# Designing a minibinder against a tyrosine recombinase domain

A tryptophan in a loop near the end of the target chain is the most distinctive residue of this site, which otherwise consists largely of helices bearing aliphatic and charged side chains. The target is a Tyr recombinase domain-containing protein from the Terrabacteria group, and the binder is a three-helix minibinder of 72 residues. All structures and binding effects described here are computed, and none has been tested by experiment.

Target sequence: MPTEEELKRYYEVVWKAKNFQDMMIVKTLMYTGVRVSELISIKLVDIDFHYCQIRINKGKGSKDRIVPFPQTFKELLAMHADSMKKKQAAYLFESSWKK

Starting binder: PPSKMSEKDIKKLIKKLRKLIRKLRAALDSDEDVDDAADEEIIRMLIEIIRILEANGMGDFFAYIMEKLDED

Predicted structure:
Amino acid sequence: MPTEEELKRYYEVVWKAKNFQDMMIVKTLMYTGVRVSELISIKLVDIDFHYCQIRINKGKGSKDRIVPFPQTFKELLAMHADSMKKKQAAYLFESSWKK
Amino acid sequence: PPSKMSEKDIKKLIKKLRKLIRKLRAALDSDEDVDDAADEEIIRMLIEIIRILEANGMGDFFAYIMEKLDED
């Protein structure tokens, strides 16, 4: 039977290799409660890791607002945001990895 | 908690999550507006998944489900 450490190592490999952005999309929706249209427009510059909050900018009939995220999510979100910065992306989530 | 997640229930959860991810990726790829009905459906699907995850522990169980999605 696999040990807890073996499961953890396997988990890390699988998450980093294949599903990390998908996991982050779902977790971000879960922890912030934003709409899908808002999530796809989140910019890296709008994430405040000091206060653990995201500024949601909506046009037309919508007000900008601040949504918090749990401090326990901070490290994971920062890791993802840093990986997107390395790709020189402006947005937190990008679906066209193979343009 | 009698097999809170039977094999059958795990398969149903995986199907729900796969559908959710497919809709989210479609929204990202299209760059088109997501209408209110589509947003509401996605949020409802997410709430269903959250309720199941809460009953079974959110962190490790969520990771396990995401892994099973790749097996298919």
């Amino acid at each position: 039977m696999p040990t807890e450490e073996e499961l953890k190592r396997y988990y890390e490999v699988v998450w980093k290799a294949k599903n990390f952005q998908d996991m982050m999309i779902v977790k971000t929706l879960m922890y912030t409660g934003v709409r899908v249209s808002e999530l796809i427009s989140i910019k890296l510059v709008d994430i405040d890791f000091h206060y653990c909050q995201i500024r949601i900018n909506k046009g037309k009939g919508s007000k900008d607002r601040i949504v918090p995220f749990p401090q326990t999510f901070k490290e994971l979100l920062a890791m993802h945001a840093d990986s997107m910065k390395k790709k020189q992306a402006a947005y937190l989530f990008e679906s066209s990895w193979k343009k | 908690p009698p097999s809170k997640m039977s094999e059958k229930d795990i398969k149903k959860l995986i199907k729900k999550l796969r559908k959710l991810i497919r809709k989210l990726r479609a929204a990202l790829d299209s760059d088109e507006d997501v209408d209110d009905a589509a947003d509401e459906e996605i949020i409802r699907m997410l709430i269903e998944i959250i309720r199941i995850l809460e009953a079974n522990g959110m962190g490790d169980f969520f990771a396990y489900i995401m892994e099973k999605l790749d097996e298919d």

In the starting model, binder Leu24 and Leu46 meet a hydrophobic patch around target Leu29, while binder Arg25 and Asp39 form salt bridges with target Asp22 and Arg35, respectively. Every swap is in the binder, and each mutant is compared with the parent sequence, meaning the best design up to that point.

## 1. A63D/M66F

A63D/M66F is predicted to bind far better and becomes the parent sequence. Binder Ala63 had no lasting contact, whereas Asp63 forms a salt bridge with target Lys27 and a hydrogen bond with Tyr11. Binder Phe66 gives up the methionine's backbone hydrogen bond to target Asn19, keeps Asp22 and Met23, and adds Trp15 and Val26. A complementary charge and a broad ring against nonpolar surface could both contribute, but their shares cannot be separated.

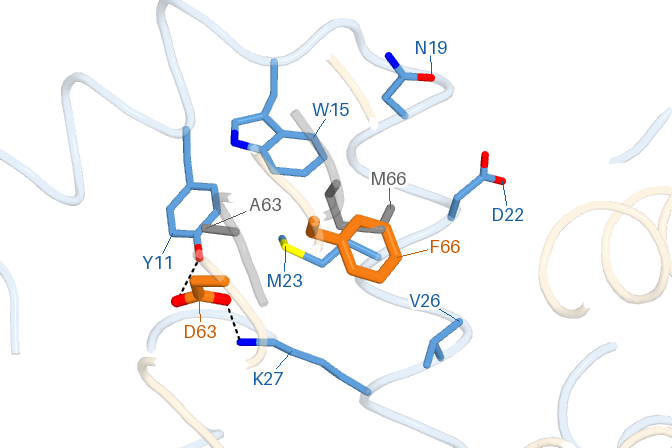
A63D/M66F with target Tyr11, Trp15, Met23, Val26 and Lys27, showing old side chains in gray, new ones in orange and target residues in blue. Only one of the repeated predictions is pictured each time, with dashes for its possible hydrogen bonds; the text follows the consensus of the predictions, so the two can differ.

## 2. I21V/L24Y

I21V/L24Y comes out far behind in the prediction, with no reliable placement of the binder. In the parent sequence, Ile21 rests against target Asp22, and Leu24 sits among target Ile25, Leu29 and Val36. Tyrosine may be too long and polar for that aliphatic patch, while valine shortens the reach at position 21.

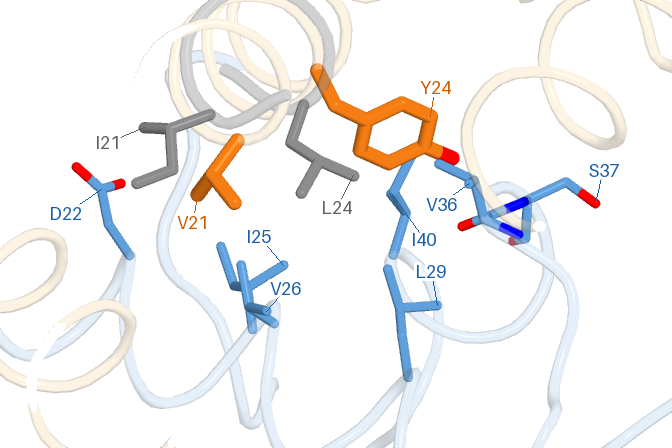
I21V/L24Y laid onto the parent's pose, with target Asp22, Ile25, Leu29 and Val36.

## 3. D31L/I43L

The pair D31L/I43L is predicted to be very damaging. Binder Asp31, in a loop, lies against target Trp97, and leucine loses that contact. In helix 2, Leu43 meets target Arg35, where isoleucine only grazed Val34 and Val36. Binder Asp29 picks up Trp97 instead, so the contacts do not readily explain a loss this large.

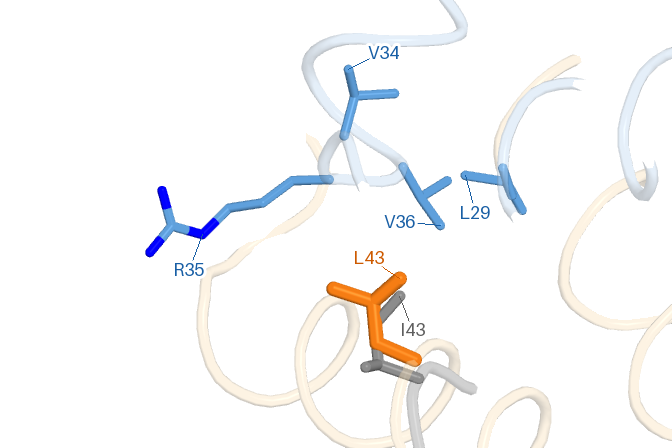
I43L with target Val34, Arg35 and Val36.

## 4. S30D/L46V/F66I

With S30D/L46V/F66I, predicted binding is far worse and the binder finds no dependable position. The swaps alter binder Ser30, which has a backbone hydrogen bond to target Trp97; Leu46, which touches target Leu29; and Phe66, which covers target Trp15 and Met23. Smaller, β-branched side chains at 46 and 66 plausibly leave both hydrophobic patches underfilled.

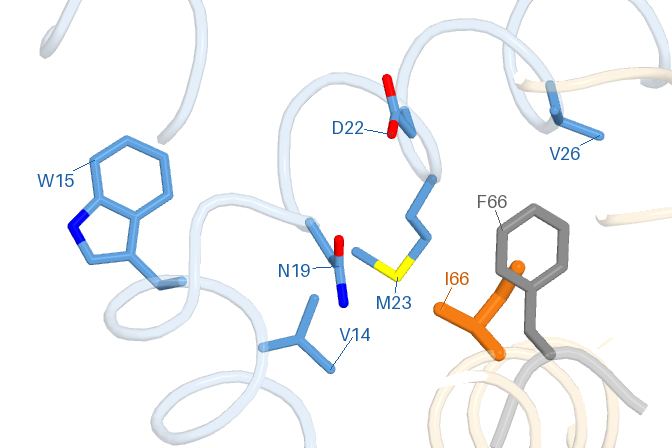
F66I with target Trp15, Asp22, Met23 and Val26.

## 5. F66Y/D70K

F66Y/D70K is predicted to be highly harmful. The binder settles differently, with Tyr66 against target Leu76 and Lys70 paired with target Glu75. This abandons the ring's seat by target Trp15 and the hydrogen bond from binder Asp70 to target Asn19. Either the added hydroxyl or the reversed charge could disfavor the original arrangement.

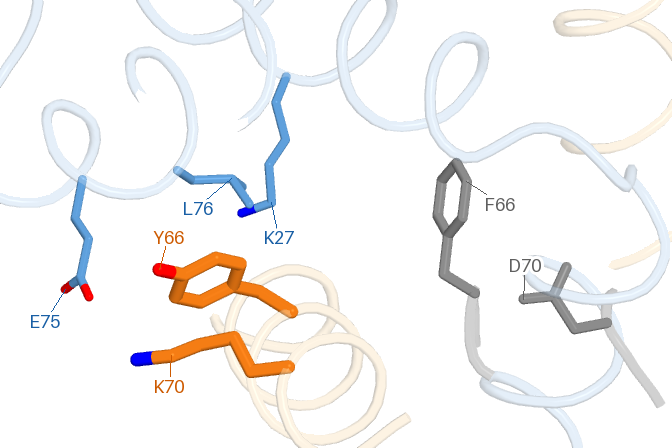
F66Y/D70K with target Lys27, Glu75 and Leu76, the old binder laid onto the new pose.

## 6. I43T/F66V/D70P

The prediction puts I43T/F66V/D70P behind the parent sequence, with the binder displaced. Of the target residues that Phe66 covered, Val66 retains only Met23. Binder Pro70 loses the hydrogen bond to target Asn19, and Thr43 loses an already faint contact. Valine's small surface and proline's tendency to disturb helices probably loosen this end of helix 3.

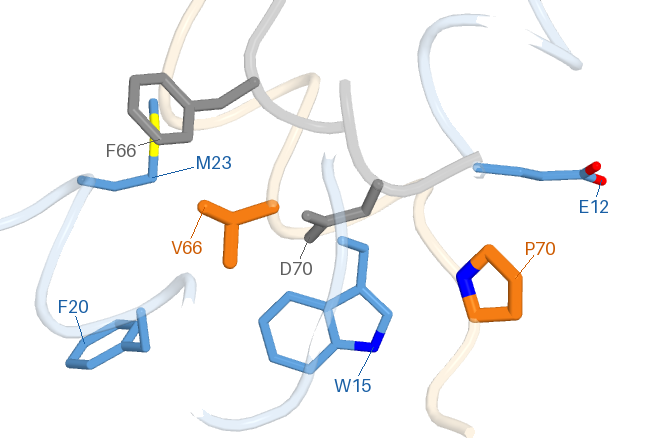
F66V/D70P with target Trp15, Phe20 and Met23, the old binder laid onto the new pose.

## 7. D36H/E67A

D36H/E67A is predicted to bind worse. Binder residue 36 only brushes target Arg35 before and after, and Ala67 gives up the glutamate's glancing contact with target Tyr10 and Trp15. Binder Asp63 also loses its hydrogen bond to target Tyr11. Removing an acid near an arginine may matter, though such light contacts offer little explanation.

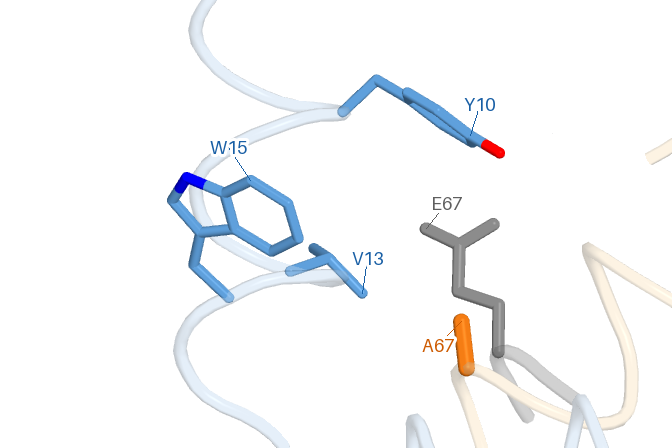
E67A with target Tyr10, Val13 and Trp15.

## 8. L20F/E67F

L20F/E67F falls far behind in the prediction. Binder Phe20 touches target Val26 just as leucine did, and Phe67 finds no lasting partner despite the nearby target Tyr10 and Trp15. Along helix 1, binder Leu17 loses target Val26, and Leu28 loses target Glu94 and Ser95. The extra bulk at 20 may unsettle the helix.

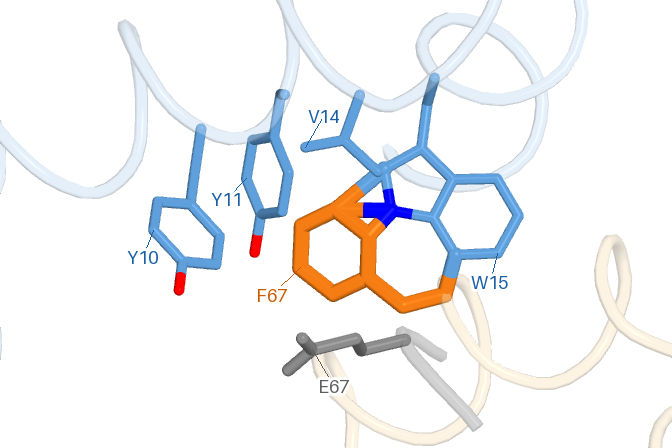
E67F with target Tyr10, Tyr11, Val14 and Trp15.

## 9. D60A/F62M

For D60A/F62M, the predicted effect is severely damaging, and no trustworthy complex emerges. Binder Asp60 has no regular partner, but Phe62 spans target Met23, Val26, Lys27 and Met30. Replacing that rigid ring with a flexible chain is the likelier cause, although Asp60 might support the binder's own fold.

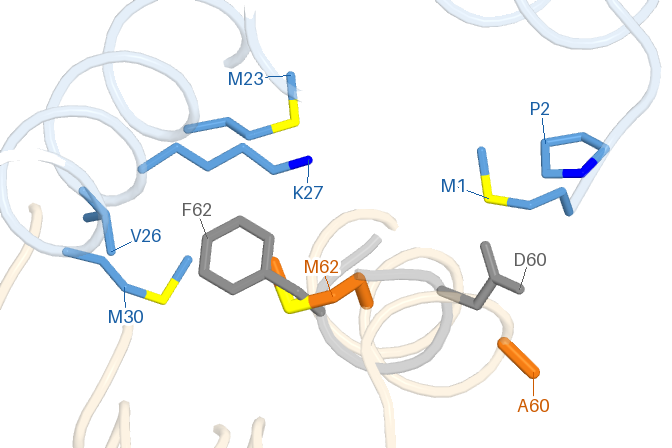
D60A/F62M laid onto the parent's pose, with target Met23, Val26, Lys27 and Met30.

## 10. D39E/L53Y/D70S

D39E/L53Y/D70S is predicted to bind far worse, leaving its placement uncertain. Binder Asp39 hydrogen-bonds to the backbone of target Val36 and Ser37, and to the Ser37 side chain. Glutamate keeps the charge but may overshoot that tight geometry. The other swaps enlarge binder Leu53, at the edge of target Met30, and replace Asp70, the partner of target Asn19, so the cause remains open.

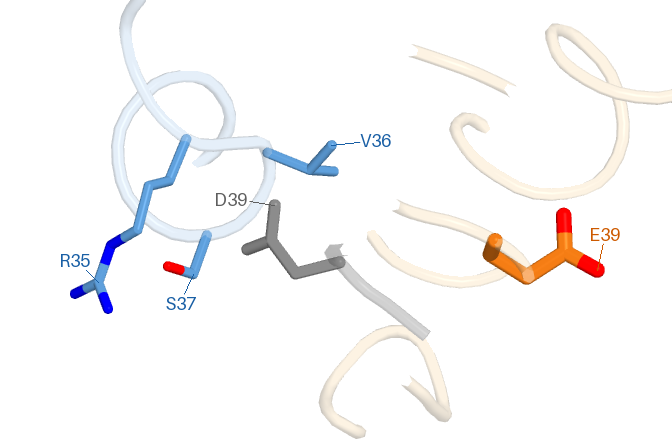
D39E laid onto the parent's pose, with target Arg35, Val36 and Ser37.

## 11. L28Y/V34T

L28Y/V34T comes out far behind in the prediction and yields no convincing docked structure. Binder Leu28 normally lies against target Ile40, Glu94 and Ser95, while Val34 skims target Ser37 and Ile40. Both swaps introduce a hydroxyl, which could be costly if buried without a partner.

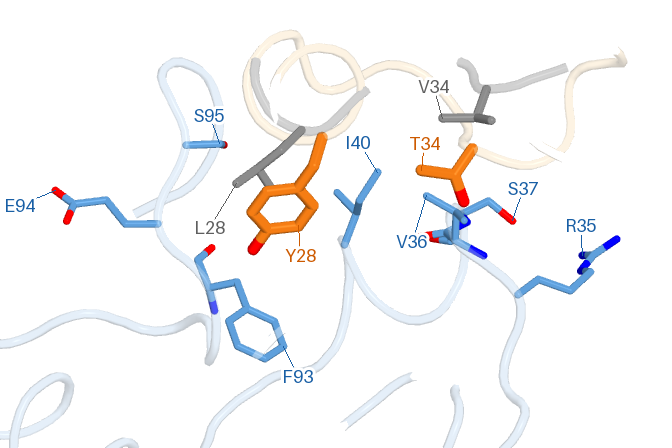
L28Y/V34T laid onto the parent's pose, with target Ser37, Ile40, Glu94 and Ser95.

## 12. L28F/D33P

L28F/D33P is predicted to be advantageous and becomes the parent sequence. Binder Phe28 keeps target Ile40 and Ser95, adds Ile25, Leu39 and Phe93, and makes a backbone-to-backbone hydrogen bond with Ser96. Binder Pro33 lies against target Trp97, where aspartate had no partner. The ring seems to fill a hydrophobic pocket more fully, and proline suits an aromatic face. The contrast with mutant 11 may reflect tyrosine's hydroxyl, but the accompanying swaps differ.

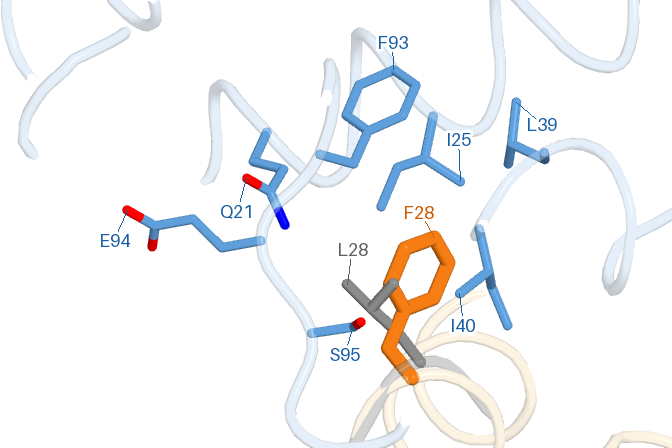
L28F with target Ile25, Leu39, Ile40, Phe93 and Ser95.

## 13. E67A/L69K

Predicted binding is worse for E67A/L69K. Binder Glu67 now rests on target Trp15, whereas alanine only grazes target Tyr11. Position 69 makes no lasting contact in either form. The binder moves, and its Asp70 loses the hydrogen bond to target Asn19. Together with mutant 7, this suggests that Glu67 helps seat helix 3.

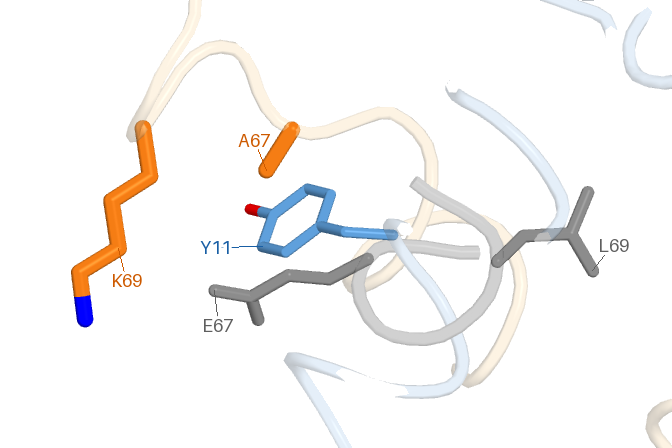
E67A/L69K with target Tyr11, the old binder laid onto the new pose.

## 14. A27W/D29N

A27W/D29N is predicted to be very harmful, with no credible binding arrangement. Binder Ala27 lies just within reach of target Val36, Ile40 and Trp97, and Asp29 is at the fringe of target Ser96. Tryptophan probably needs more room than the alanine's position offers, whereas asparagine changes charge with little change in size.

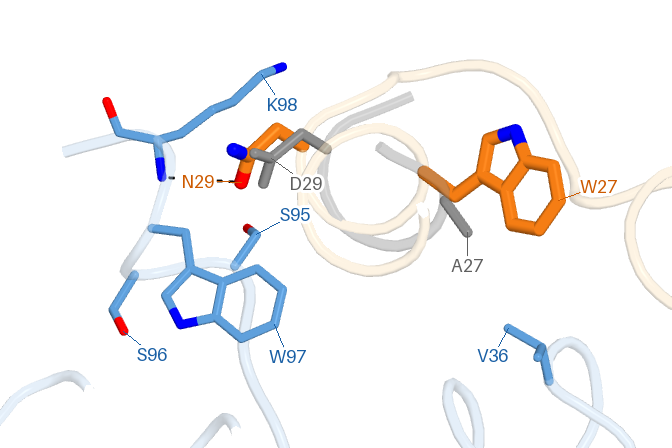
A27W/D29N with target Val36, Ser96 and Trp97.

## 15. L20F/D29L

L20F/D29L comes out behind in the prediction. Binder Leu29 gains a backbone hydrogen bond to target Ser96, and Phe20 stays on target Val26. However, the binder repositions, separating its Ile21 from target Asp22 and its Leu24 from target Leu29. As in mutant 8, a ring at 20 accompanies lost helix 1 contacts, which hints at crowding.

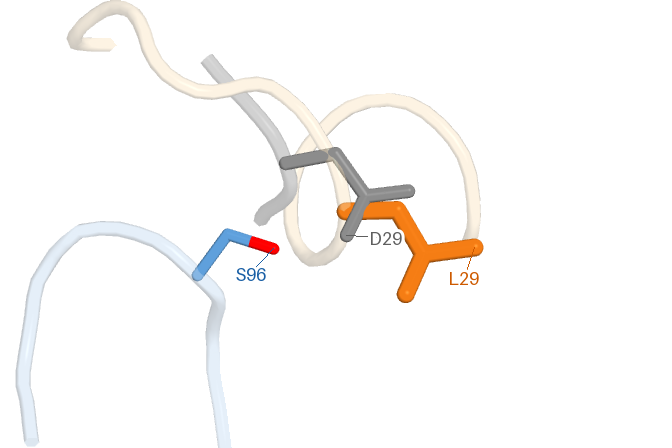
D29L with target Ser96.

## 16. D36E/L46F/E67Q

The combination D36E/L46F/E67Q is predicted to be damaging. Binder Glu36 loses the salt bridge that Asp36 now makes with target Arg35, and Gln67 trades target Trp15 for Val14. Binder Phe46 keeps target Leu29 and Met30 and adds Val26, but binder Leu20 loses Val26 and Phe62 loses Met30. The larger ring may simply displace its neighbors.

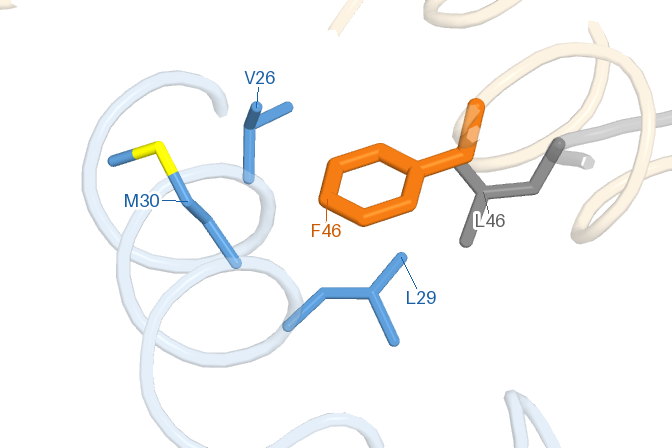
L46F with target Val26, Leu29 and Met30.

## 17. A27V/D29N/I43S

A27V/D29N/I43S is predicted to be tolerated, with about the same result as the parent sequence, and is not carried forward. Binder Val27 stays in light contact with target Val36 and Ile40, Asn29 gains a backbone hydrogen bond to target Ser96, and Ser43 loses a marginal contact with target Val34. The acceptance of Asn29 here points to Trp27 as the likelier problem in mutant 14.

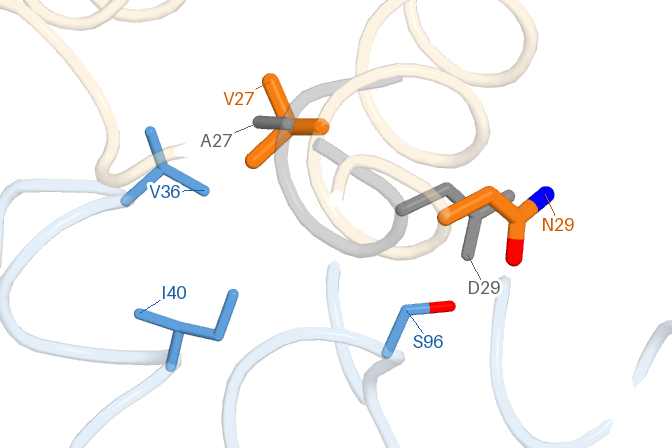
A27V/D29N with target Val36, Ile40 and Ser96.

## 18. D31V/P33V/F66I

D31V/P33V/F66I is predicted to bind far worse. Neither valine maintains the contact with target Trp97, which was slight for binder Asp31 and firmer for Pro33. Binder Ile66 keeps target Met23 and reaches Asn19, but loses Trp15 and Asp22. Retreating from both target tryptophans at once plausibly accounts for the drop.

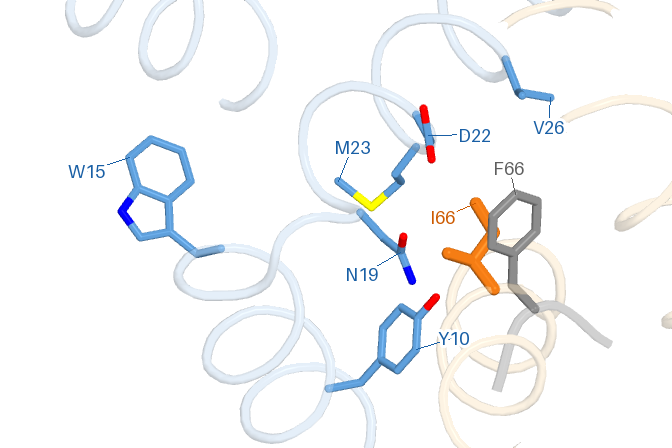
F66I with target Trp15, Asn19, Asp22 and Met23.

## 19. A27V/E32R/F61T

A27V/E32R/F61T is predicted to be helpful and becomes the parent sequence. Binder Val27 skims target Val36 and Ile40, Arg32 brushes target Trp97 as glutamate did, and position 61 has no regular partner either way. Binder Val34 gains target Ser37, while binder Leu24 and Asp39 lose packing against target Val36. These contacts do not explain the gain. Val27 also appeared in the neutral mutant 17, so the other swaps may matter, perhaps through charge or folding.

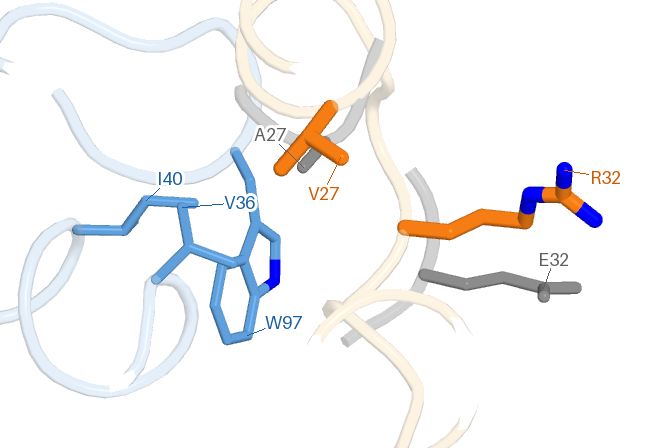
A27V/E32R with target Val36, Ile40 and Trp97.

## The best design

Mutant 19 is the best overall, carrying A27V/L28F/E32R/D33P/F61T/A63D/M66F. It is predicted to bind far better than the starting binder, and its interface is modeled with confidence.

Final binder: PPSKMSEKDIKKLIKKLRKLIRKLRAVFDSDRPVDDAADEEIIRMLIEIIRILEANGMGDTFDYIFEKLDED

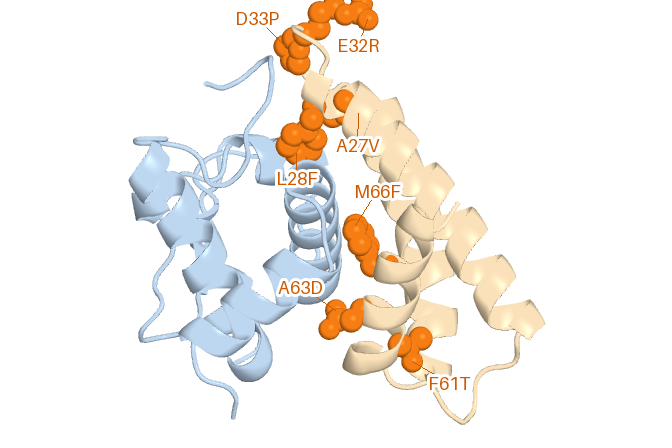
The whole final complex, with the target in pale blue, the binder in pale orange and side chains that differ from the start as orange spheres.

## What this target wants

The predictions favor phenylalanine at three binder positions: 28 in the pocket around target Ile40 and Phe93, 62 across target Met23 to Met30, and 66 against target Trp15 and Met23. Between them, leucines at binder 20, 24 and 46 suit the aliphatic surface of target Ile25, Val26, Leu29 and Met30. Binder Pro33 offers a compact nonpolar partner for target Trp97.

The favored polar contacts pair binder Asp39 with the backbone of target Val36 and Ser37, binder Asp63 with target Lys27, binder Arg25 with target Asp22, and binder Asp70 with target Asn19. Asp31, Asp36 and Glu67 also appear worth keeping in the binder, since every mutant that replaces one falls behind.

The predictions argue against tyrosine at binder 24, 28 or 66, large rings at 20, 27 or 46, smaller aliphatic residues at 66, methionine at 62 and a longer acid at 39. Every mutant combines swaps, so these preferences at single positions remain inferences.